Nanobody design against a uracil-DNA glycosylase-like protein

The target is the uracil-DNA glycosylase-like domain-containing protein of Bifidobacterium bifidum.

Target sequence: MKTTFTPYDSDDVLTATVNGSGDESKITLSAQDSSNTGARIMRFATDLAARWKGAKAGAVIGGERTMWDMSEHVEHGFGPVWDSESRILVLGSMPSPKSRKAAFYYMHPQNRFWPVMQALFADPADPSDVTGDSLQSRRAFAMRHHIALWDVIASCDITGASDASIRNATPNDLTPLLRDAPIARIFTTGAKSAQLYRRLIEPRLAATGITIGMTPLPSTSPANASMRLPALIEAYRLAFQSAGALEMADETVTGL

Starting nanobody, numbered sequentially: QVKLEESGGGSVQAGGSLRLSCAASGHTSSYPEMGWFRQVPGKEREGVARILTARNFTWYADSVRDRFTISQDNAKNTVYLQMNSLKLEDTAIYYCTLISFRGSFSKGDADVWGQGTQVTVSS

Computed backbone of the complex, before any changes:
Amino acid sequence: MKTTFTPYDSDDVLTATVNGSGDESKITLSAQDSSNTGARIMRFATDLAARWKGAKAGAVIGGERTMWDMSEHVEHGFGPVWDSESRILVLGSMPSPKSRKAAFYYMHPQNRFWPVMQALFADPADPSDVTGDSLQSRRAFAMRHHIALWDVIASCDITGASDASIRNATPNDLTPLLRDAPIARIFTTGAKSAQLYRRLIEPRLAATGITIGMTPLPSTSPANASMRLPALIEAYRLAFQSAGALEMADETVTGL
Amino acid sequence: QVKLEESGGGSVQAGGSLRLSCAASGHTSSYPEMGWFRQVPGKEREGVARILTARNFTWYADSVRDRFTISQDNAKNTVYLQMNSLKLEDTAIYYCTLISFRGSFSKGDADVWGQGTQVTVSS
Repeated sequence: MKTTFTPYDSDDVLTATVNGSGDESKITLSAQDSSNTGARIMRFATDLAARWKGAKAGAVIGGERTMWDMSEHVEHGFGPVWDSESRILVLGSMPSPKSRKAAFYYMHPQNRFWPVMQALFADPADPSDVTGDSLQSRRAFAMRHHIALWDVIASCDITGASDASIRNATPNDLTPLLRDAPIARIFTTGAKSAQLYRRLIEPRLAATGITIGMTPLPSTSPANASMRLPALIEAYRLAFQSAGALEMADETVTGL
Repeated sequence: QVKLEESGGGSVQAGGSLRLSCAASGHTSSYPEMGWFRQVPGKEREGVARILTARNFTWYADSVRDRFTISQDNAKNTVYLQMNSLKLEDTAIYYCTLISFRGSFSKGDADVWGQGTQVTVSS
């Protein structure tokens, strides 16, 4: 199926072609003029794909084989959070656009990371030991509880916030951090982070003689809708306890 | 519970060497880090060296870097401090410690302390 559009802010006509059916459907936008950005065209193709249940979005600019990848090159931009007392390192894949804009980790209002960290690490005897909502309070909480934060990827090509679209990834070099802090265990948040860690980080660490284990964790992103906060807390608790990052639970009080 | 048994202290002339040993017994799995602190009478304890027993992370205070070496024997749950080129200012009581994930070497917040062993360096 073929349909043409004229975007509000362009003189160009975009042609949308739908190929395949059901889960294998693909929407391709093409344009004669390259004045439209890849990100704008991809947002439009993605919106159209949502109307064709299971369709995948693609874009062609300036002809049939000019571009299949409308990704943007992005840099991590704000570095790790750690100090010489950090005992664990938590890695995502790449910060979301909102986290890159905020220049800090897990800043999307619906991300469950900080609620999970609050539940697991805050001292119940100290009401002021909270993550809060600000960059400053969250950084302080991480440092107070010896939690280092970073991501696997230093730079890559990515479409929007889609981890599946990550290409041409250059990993962060963990070696200086791992030499300067007593990191006992690395944790990856989300399946893509674990996949990228094993592919890009593990071989490099082996080459430097650093031996350190990695434990994968479920994503705290709102995109992981099937895991609600209590399930995330429990999964993280078990992983941290098995790695010695938390004390084992003691169930000595009845009815609580 | 967890116990630490230090040995290897004593007297030595300046420029000499000593090797301290610290054997841990009991449940050590909650303590990823062992460290050495020292105390000169009338002064606060200071960190000397630390080791993360699960991997090859070591750290040394600037005053002892390149002269002291911390090492471990996992089969014996024992940590060693090899002290070379000893100076008069190295005279102190040396304490072996265990540090949990909540502890802090830099703040002196170790969870388990040995009884201490005297090291005396004379000219």

All structures and binding effects here are computed predictions, not laboratory measurements.

The first candidate changes R to Q at position 50 in the binder's CDR2, where arginine hydrogen-bonds to target S84's backbone and forms a salt bridge with E85, close to the like-charged R87. Would this hurt the binder's grip? Yes, it is predicted to weaken binding. Q50 only grazes target P182, probably being too short to replace arginine's bonds. The parent sequence stays.

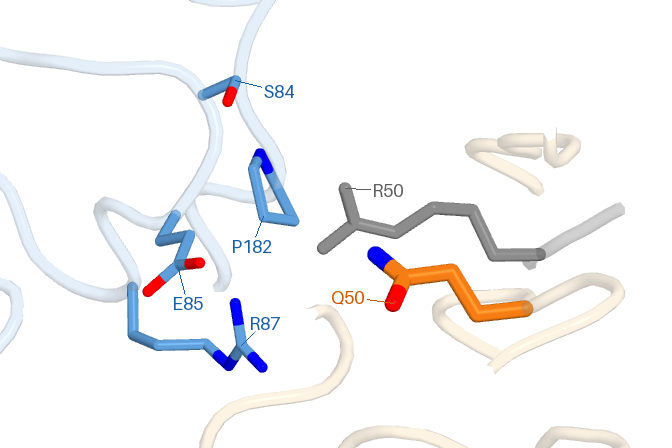
R to Q at position 50 near target S84, E85, R87 and P182, with the old side chain gray, the new one orange and target residues blue. Each close-up shows one of several predicted models, with close polar atoms joined by dashes; the text goes by what most predictions agree on, which may be fewer bonds.

CDR2's L52 rests on target P182 and A184, and F57 on D180 through P182. True or false: L to F at position 52 with F to I at position 57 makes a weaker binder. False, it is predicted to be stronger, and both mutations enter the parent sequence. F52 adds target I183, while I57 only brushes L178, R179 and A181. Binder R50 trades its salt bridge for another hydrogen bond to S84. The ring at 52 may cover this nonpolar patch better, though neither mutation is tested alone.

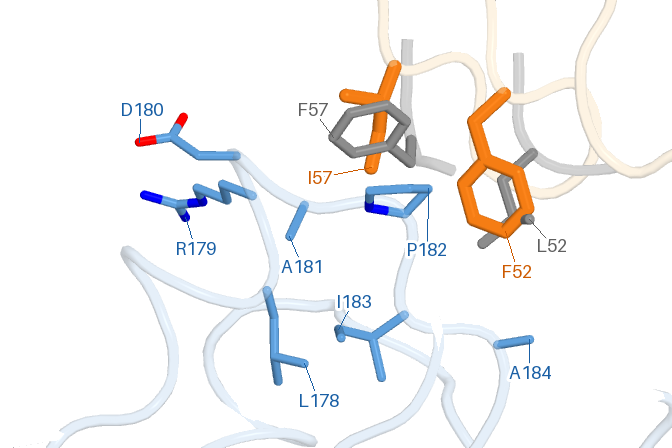
L to F at position 52 and F to I at position 57, beside target L178 through A184.

CDR1's E33 pairs with target R87 and touches P182, while binder I57 makes only light contact. True or false: with E to D at position 33 and I to F at position 57, the binder holds less tightly than the parent sequence. True, by prediction, so neither is kept. D33 retains the salt bridge but loses P182, perhaps through shorter reach. F57 lies against target R179 through P182, yet hydrogen bonds to S84, E85 and R87 vanish elsewhere.

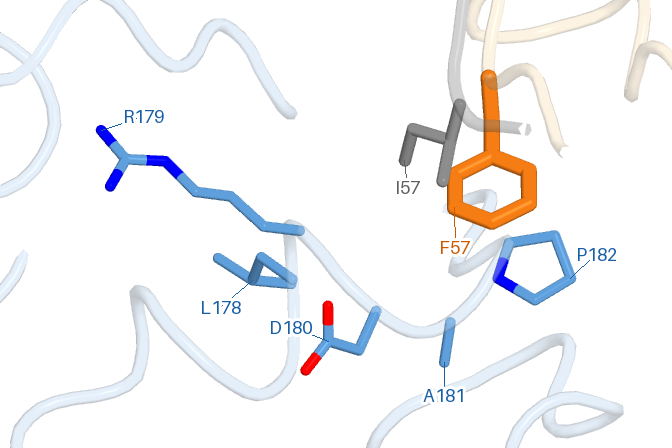
I to F at position 57, beside target L178 through P182.

CDR2's W59 hydrogen-bonds to target D180's backbone and leans on A181 and P182, while CDR3's I99 grazes R87. Would W to E at position 59 with I to D at position 99 loosen the grip? Yes, predicted binding falls sharply, and both are dropped. No reliable bound arrangement emerges. Swapping two hydrophobic side chains for acids may remove packing and bring repulsion from target D180.

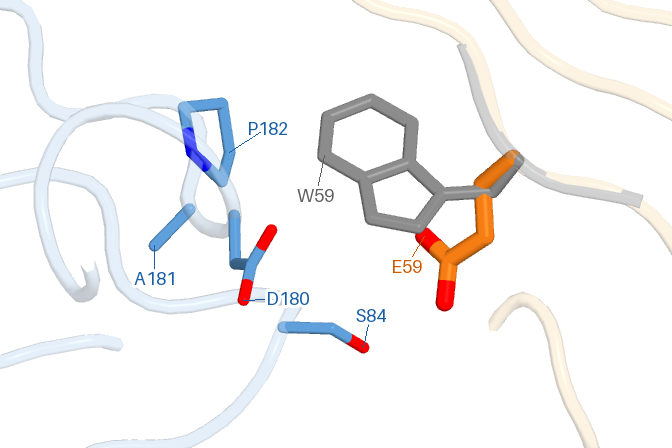
W to E at position 59, overlaid on the parent's pose, near target S84 and D180 through P182.

CDR1's P32 has no consistent contact with the target. True or false: P to Y at position 32 weakens the binder. False, modelled binding improves, and the mutation joins the parent sequence. Y32 makes no lasting contact either, but its neighbor Y31 now settles against target R87 and A184. Replacing the rigid proline may let the loop reposition Y31.

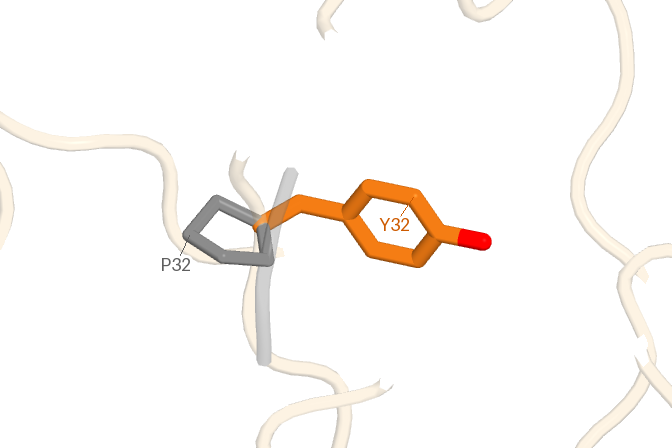
P to Y at position 32, with no target residue near enough to draw.

Binder F52 covers target P182 through A184, and I57 skims L178, R179, A181 and P182. True or false: F to W at position 52 with I to F at position 57 binds less tightly than the parent sequence. True, far less tightly by prediction, so the parent stands. The complex cannot be placed with confidence. Two enlarged side chains may crowd the same stretch of target.

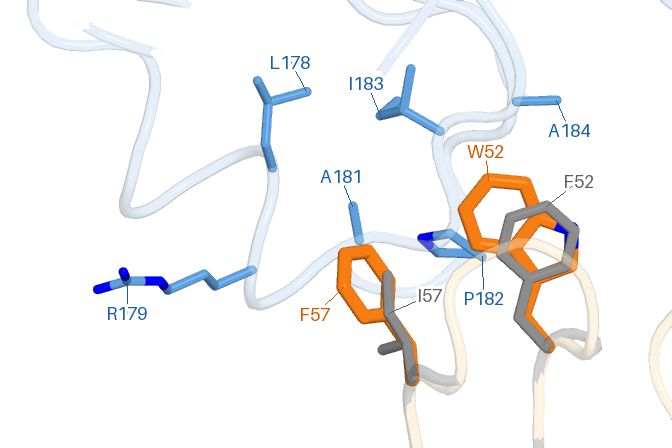
F to W at position 52 and I to F at position 57, overlaid on the parent's pose, near target R179 and P182 through A184.

In CDR3, R102 hydrogen-bonds to target F121's backbone, and G103 bonds through its own backbone to R87 and H146. Would R to S at position 102 with G to D at position 103 hurt binding? Yes, a large loss is predicted, and neither is retained. The binding geometry becomes uncertain. Serine lacks arginine's reach, and aspartate may not fit where glycine lets the backbone approach closely.

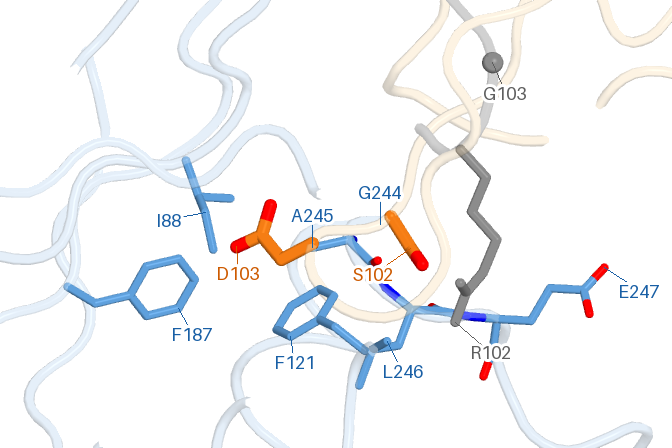
R to S at position 102 and G to D at position 103, overlaid on the parent's pose, near target I88, F121 and G244 through E247.

Binder F52 still lies on target P182 through A184, with I57 lightly touching nearby. True or false: F to N at position 52 with I to F at position 57 makes a weaker binder. True, it is predicted to be much weaker and is set aside. N52 hydrogen-bonds to P182's backbone and F57 contacts R179 through P182, while binder E33 loses its salt bridge. One polar bond probably cannot replace the ring's nonpolar coverage, though F57 may share the blame.

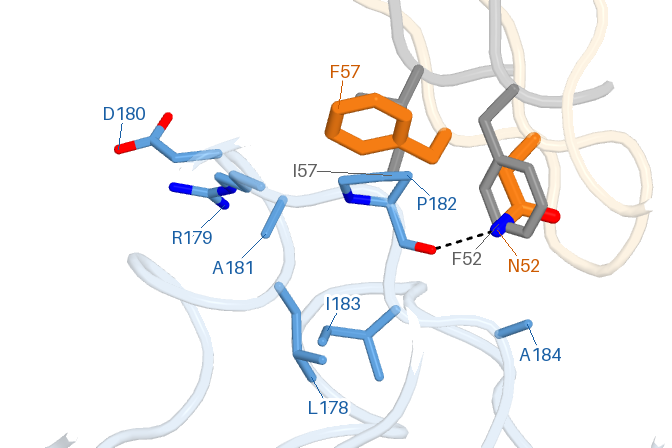
F to N at position 52 and I to F at position 57, beside target L178 through A184.

CDR3's S106 hydrogen-bonds to target E85 through both backbone and side chain, and F52 spans P182 through A184. True or false: F to L at position 52 with S to Y at position 106 binds less tightly than the parent sequence. True, the computed drop is large, and neither carries forward. L52 reaches only P182. Y106 rests on target S84 and E85 but keeps only the backbone bond. Either the reduced packing or the lost serine bond could be responsible.

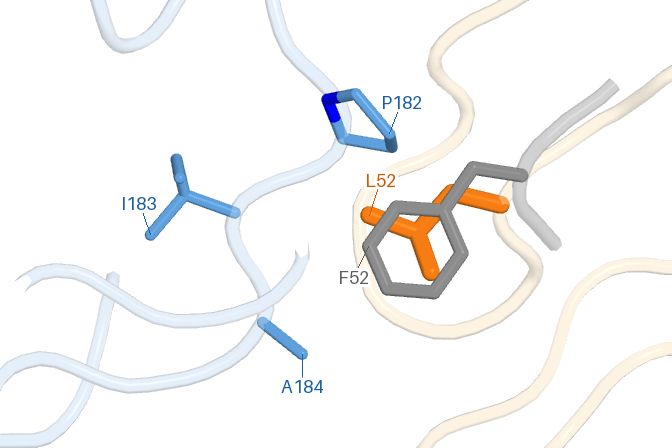
F to L at position 52, beside target P182 through A184.

CDR3's K107 has no stable target contact, unlike F52 on its nonpolar patch. Would F to L at position 52 with K to G at position 107 hurt the grip? Yes, it is expected to weaken greatly, leaving the parent unchanged. L52 again touches only target P182, G107 makes no steady contact, and binder E33 and R50 each lose a bond. The repeated loss of packing points toward position 52, although glycine could also loosen CDR3.

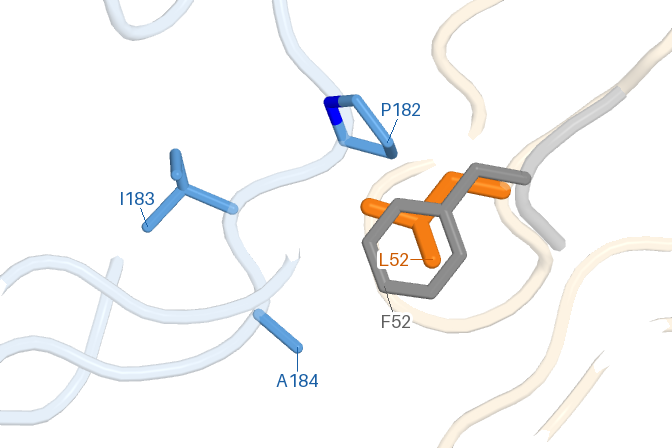
F to L at position 52, shown with target P182, I183 and A184.

Binder I57 only skims the target around R179, and K107 has no steady partner. True or false: I to L at position 57 with K to R at position 107 weakens the binder. False, predicted binding strengthens, and both enter the parent sequence. L57 packs against target R179, and R107 brushes R144 and H146. Binder F101 gains contact with L246 and E247, while Y31, E33 and F101 lose side-chain contacts with R87. Better packing may outweigh the lost salt bridge, but the mutations' shares cannot be separated.

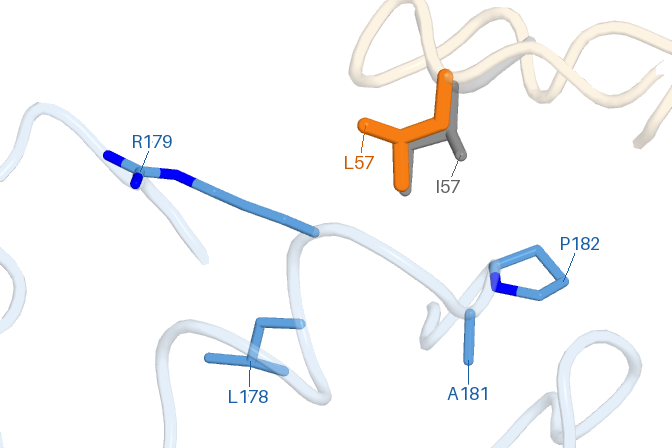
I to L at position 57, near target L178, R179, A181 and P182.

CDR2's R55 hydrogen-bonds to the backbone of target L178, A181 and I183. CDR3's F101 lies across G244 through E247, with a backbone bond to R87. True or false: R to Y at position 55 with F to V at position 101 binds less tightly than the parent sequence. True, far less in the prediction, so both are discarded. No dependable pose is found. Tyrosine probably cannot reproduce arginine's fan of hydrogen bonds, and valine offers less surface than phenylalanine.

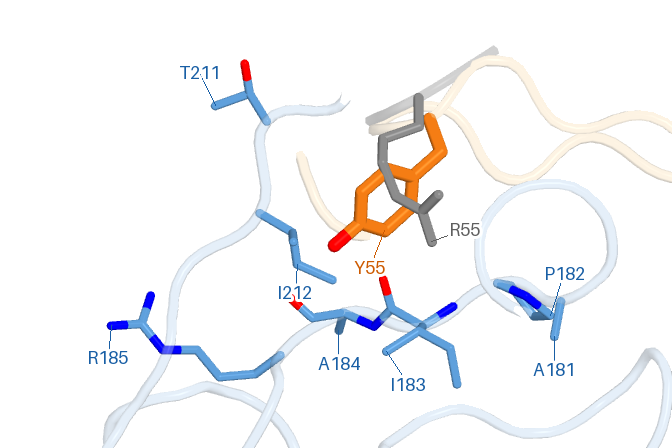
R to Y at position 55, overlaid on the parent's pose, near target A181 through R185, T211 and I212.

Binder E33 now contacts only target P182, and I99 just reaches R87. Would E to W at position 33 with I to E at position 99 hurt binding? Yes, severely, according to the prediction, and the parent stays. The model settles on no convincing complex. Tryptophan may be too bulky here, or an acid at 99 may disturb the base of CDR3.

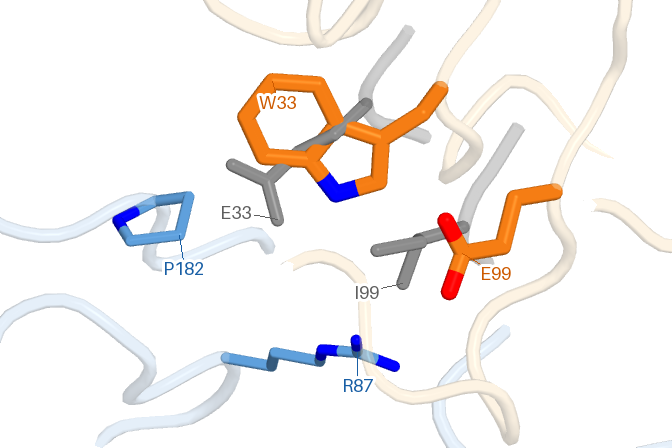
E to W at position 33 and I to E at position 99, near target R87 and P182.

CDR3's S104 hydrogen-bonds to target E85, while binder E33 rests against P182. True or false: E to Q at position 33 with S to G at position 104 makes a weaker binder. True, it is modelled as far weaker, and neither is adopted. Its placement on the target is unresolved. Glycine removes the bonding hydroxyl and may slacken the loop, while glutamine removes a charge that could matter near target R87.

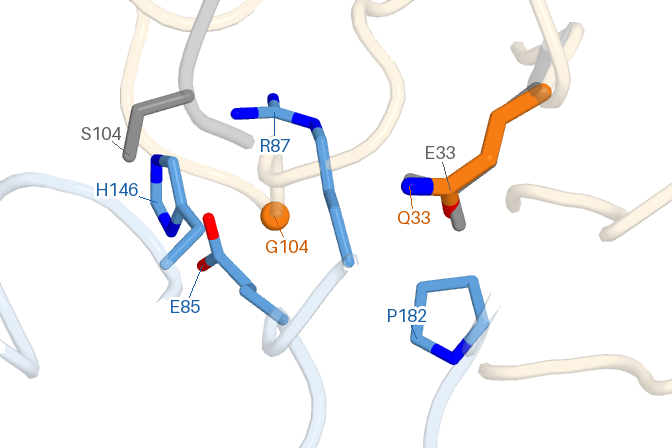
E to Q at position 33 and S to G at position 104, overlaid on the parent's pose, near target E85, R87, H146 and P182.

The best design carries Y32, F52, L57 and R107. It is predicted to bind far better than the start, with a confidently modelled interface.

Its sequence is: QVKLEESGGGSVQAGGSLRLSCAASGHTSSYYEMGWFRQVPGKEREGVARIFTARNLTWYADSVRDRFTISQDNAKNTVYLQMNSLKLEDTAIYYCTLISFRGSFSRGDADVWGQGTQVTVSS

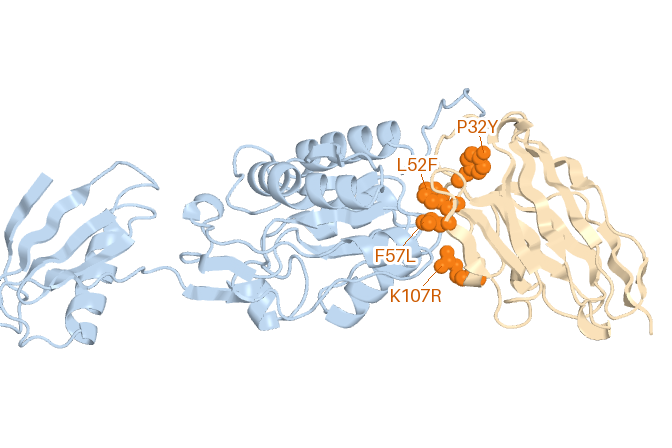
The final complex, with the target pale blue, the binder pale orange and side chains that differ from the start as orange spheres.

What does this target want from a binder? Along target L178 through A184, the predictions favor phenylalanine at binder position 52 for nonpolar coverage, arginine at 55 for backbone hydrogen bonds and leucine at 57 against R179. Tyrosine at 32 appears to help indirectly, through Y31. Around target S84 through R87, they favor arginine at 50, small hydroxyl side chains at 104 and 106, and backbone bonds from G103 and F105. They also favor retaining E33 and W59, keeping F101's ring against target G244 through E247, and having arginine at 107.

The predictions argue against glutamine at binder position 50, smaller or bulkier residues at 52, phenylalanine at 57 and acids at 59, 99 or 103. Only the mutations at 32 and 50 are tested alone, so the other preferences remain inferences from paired mutations and modelled contacts.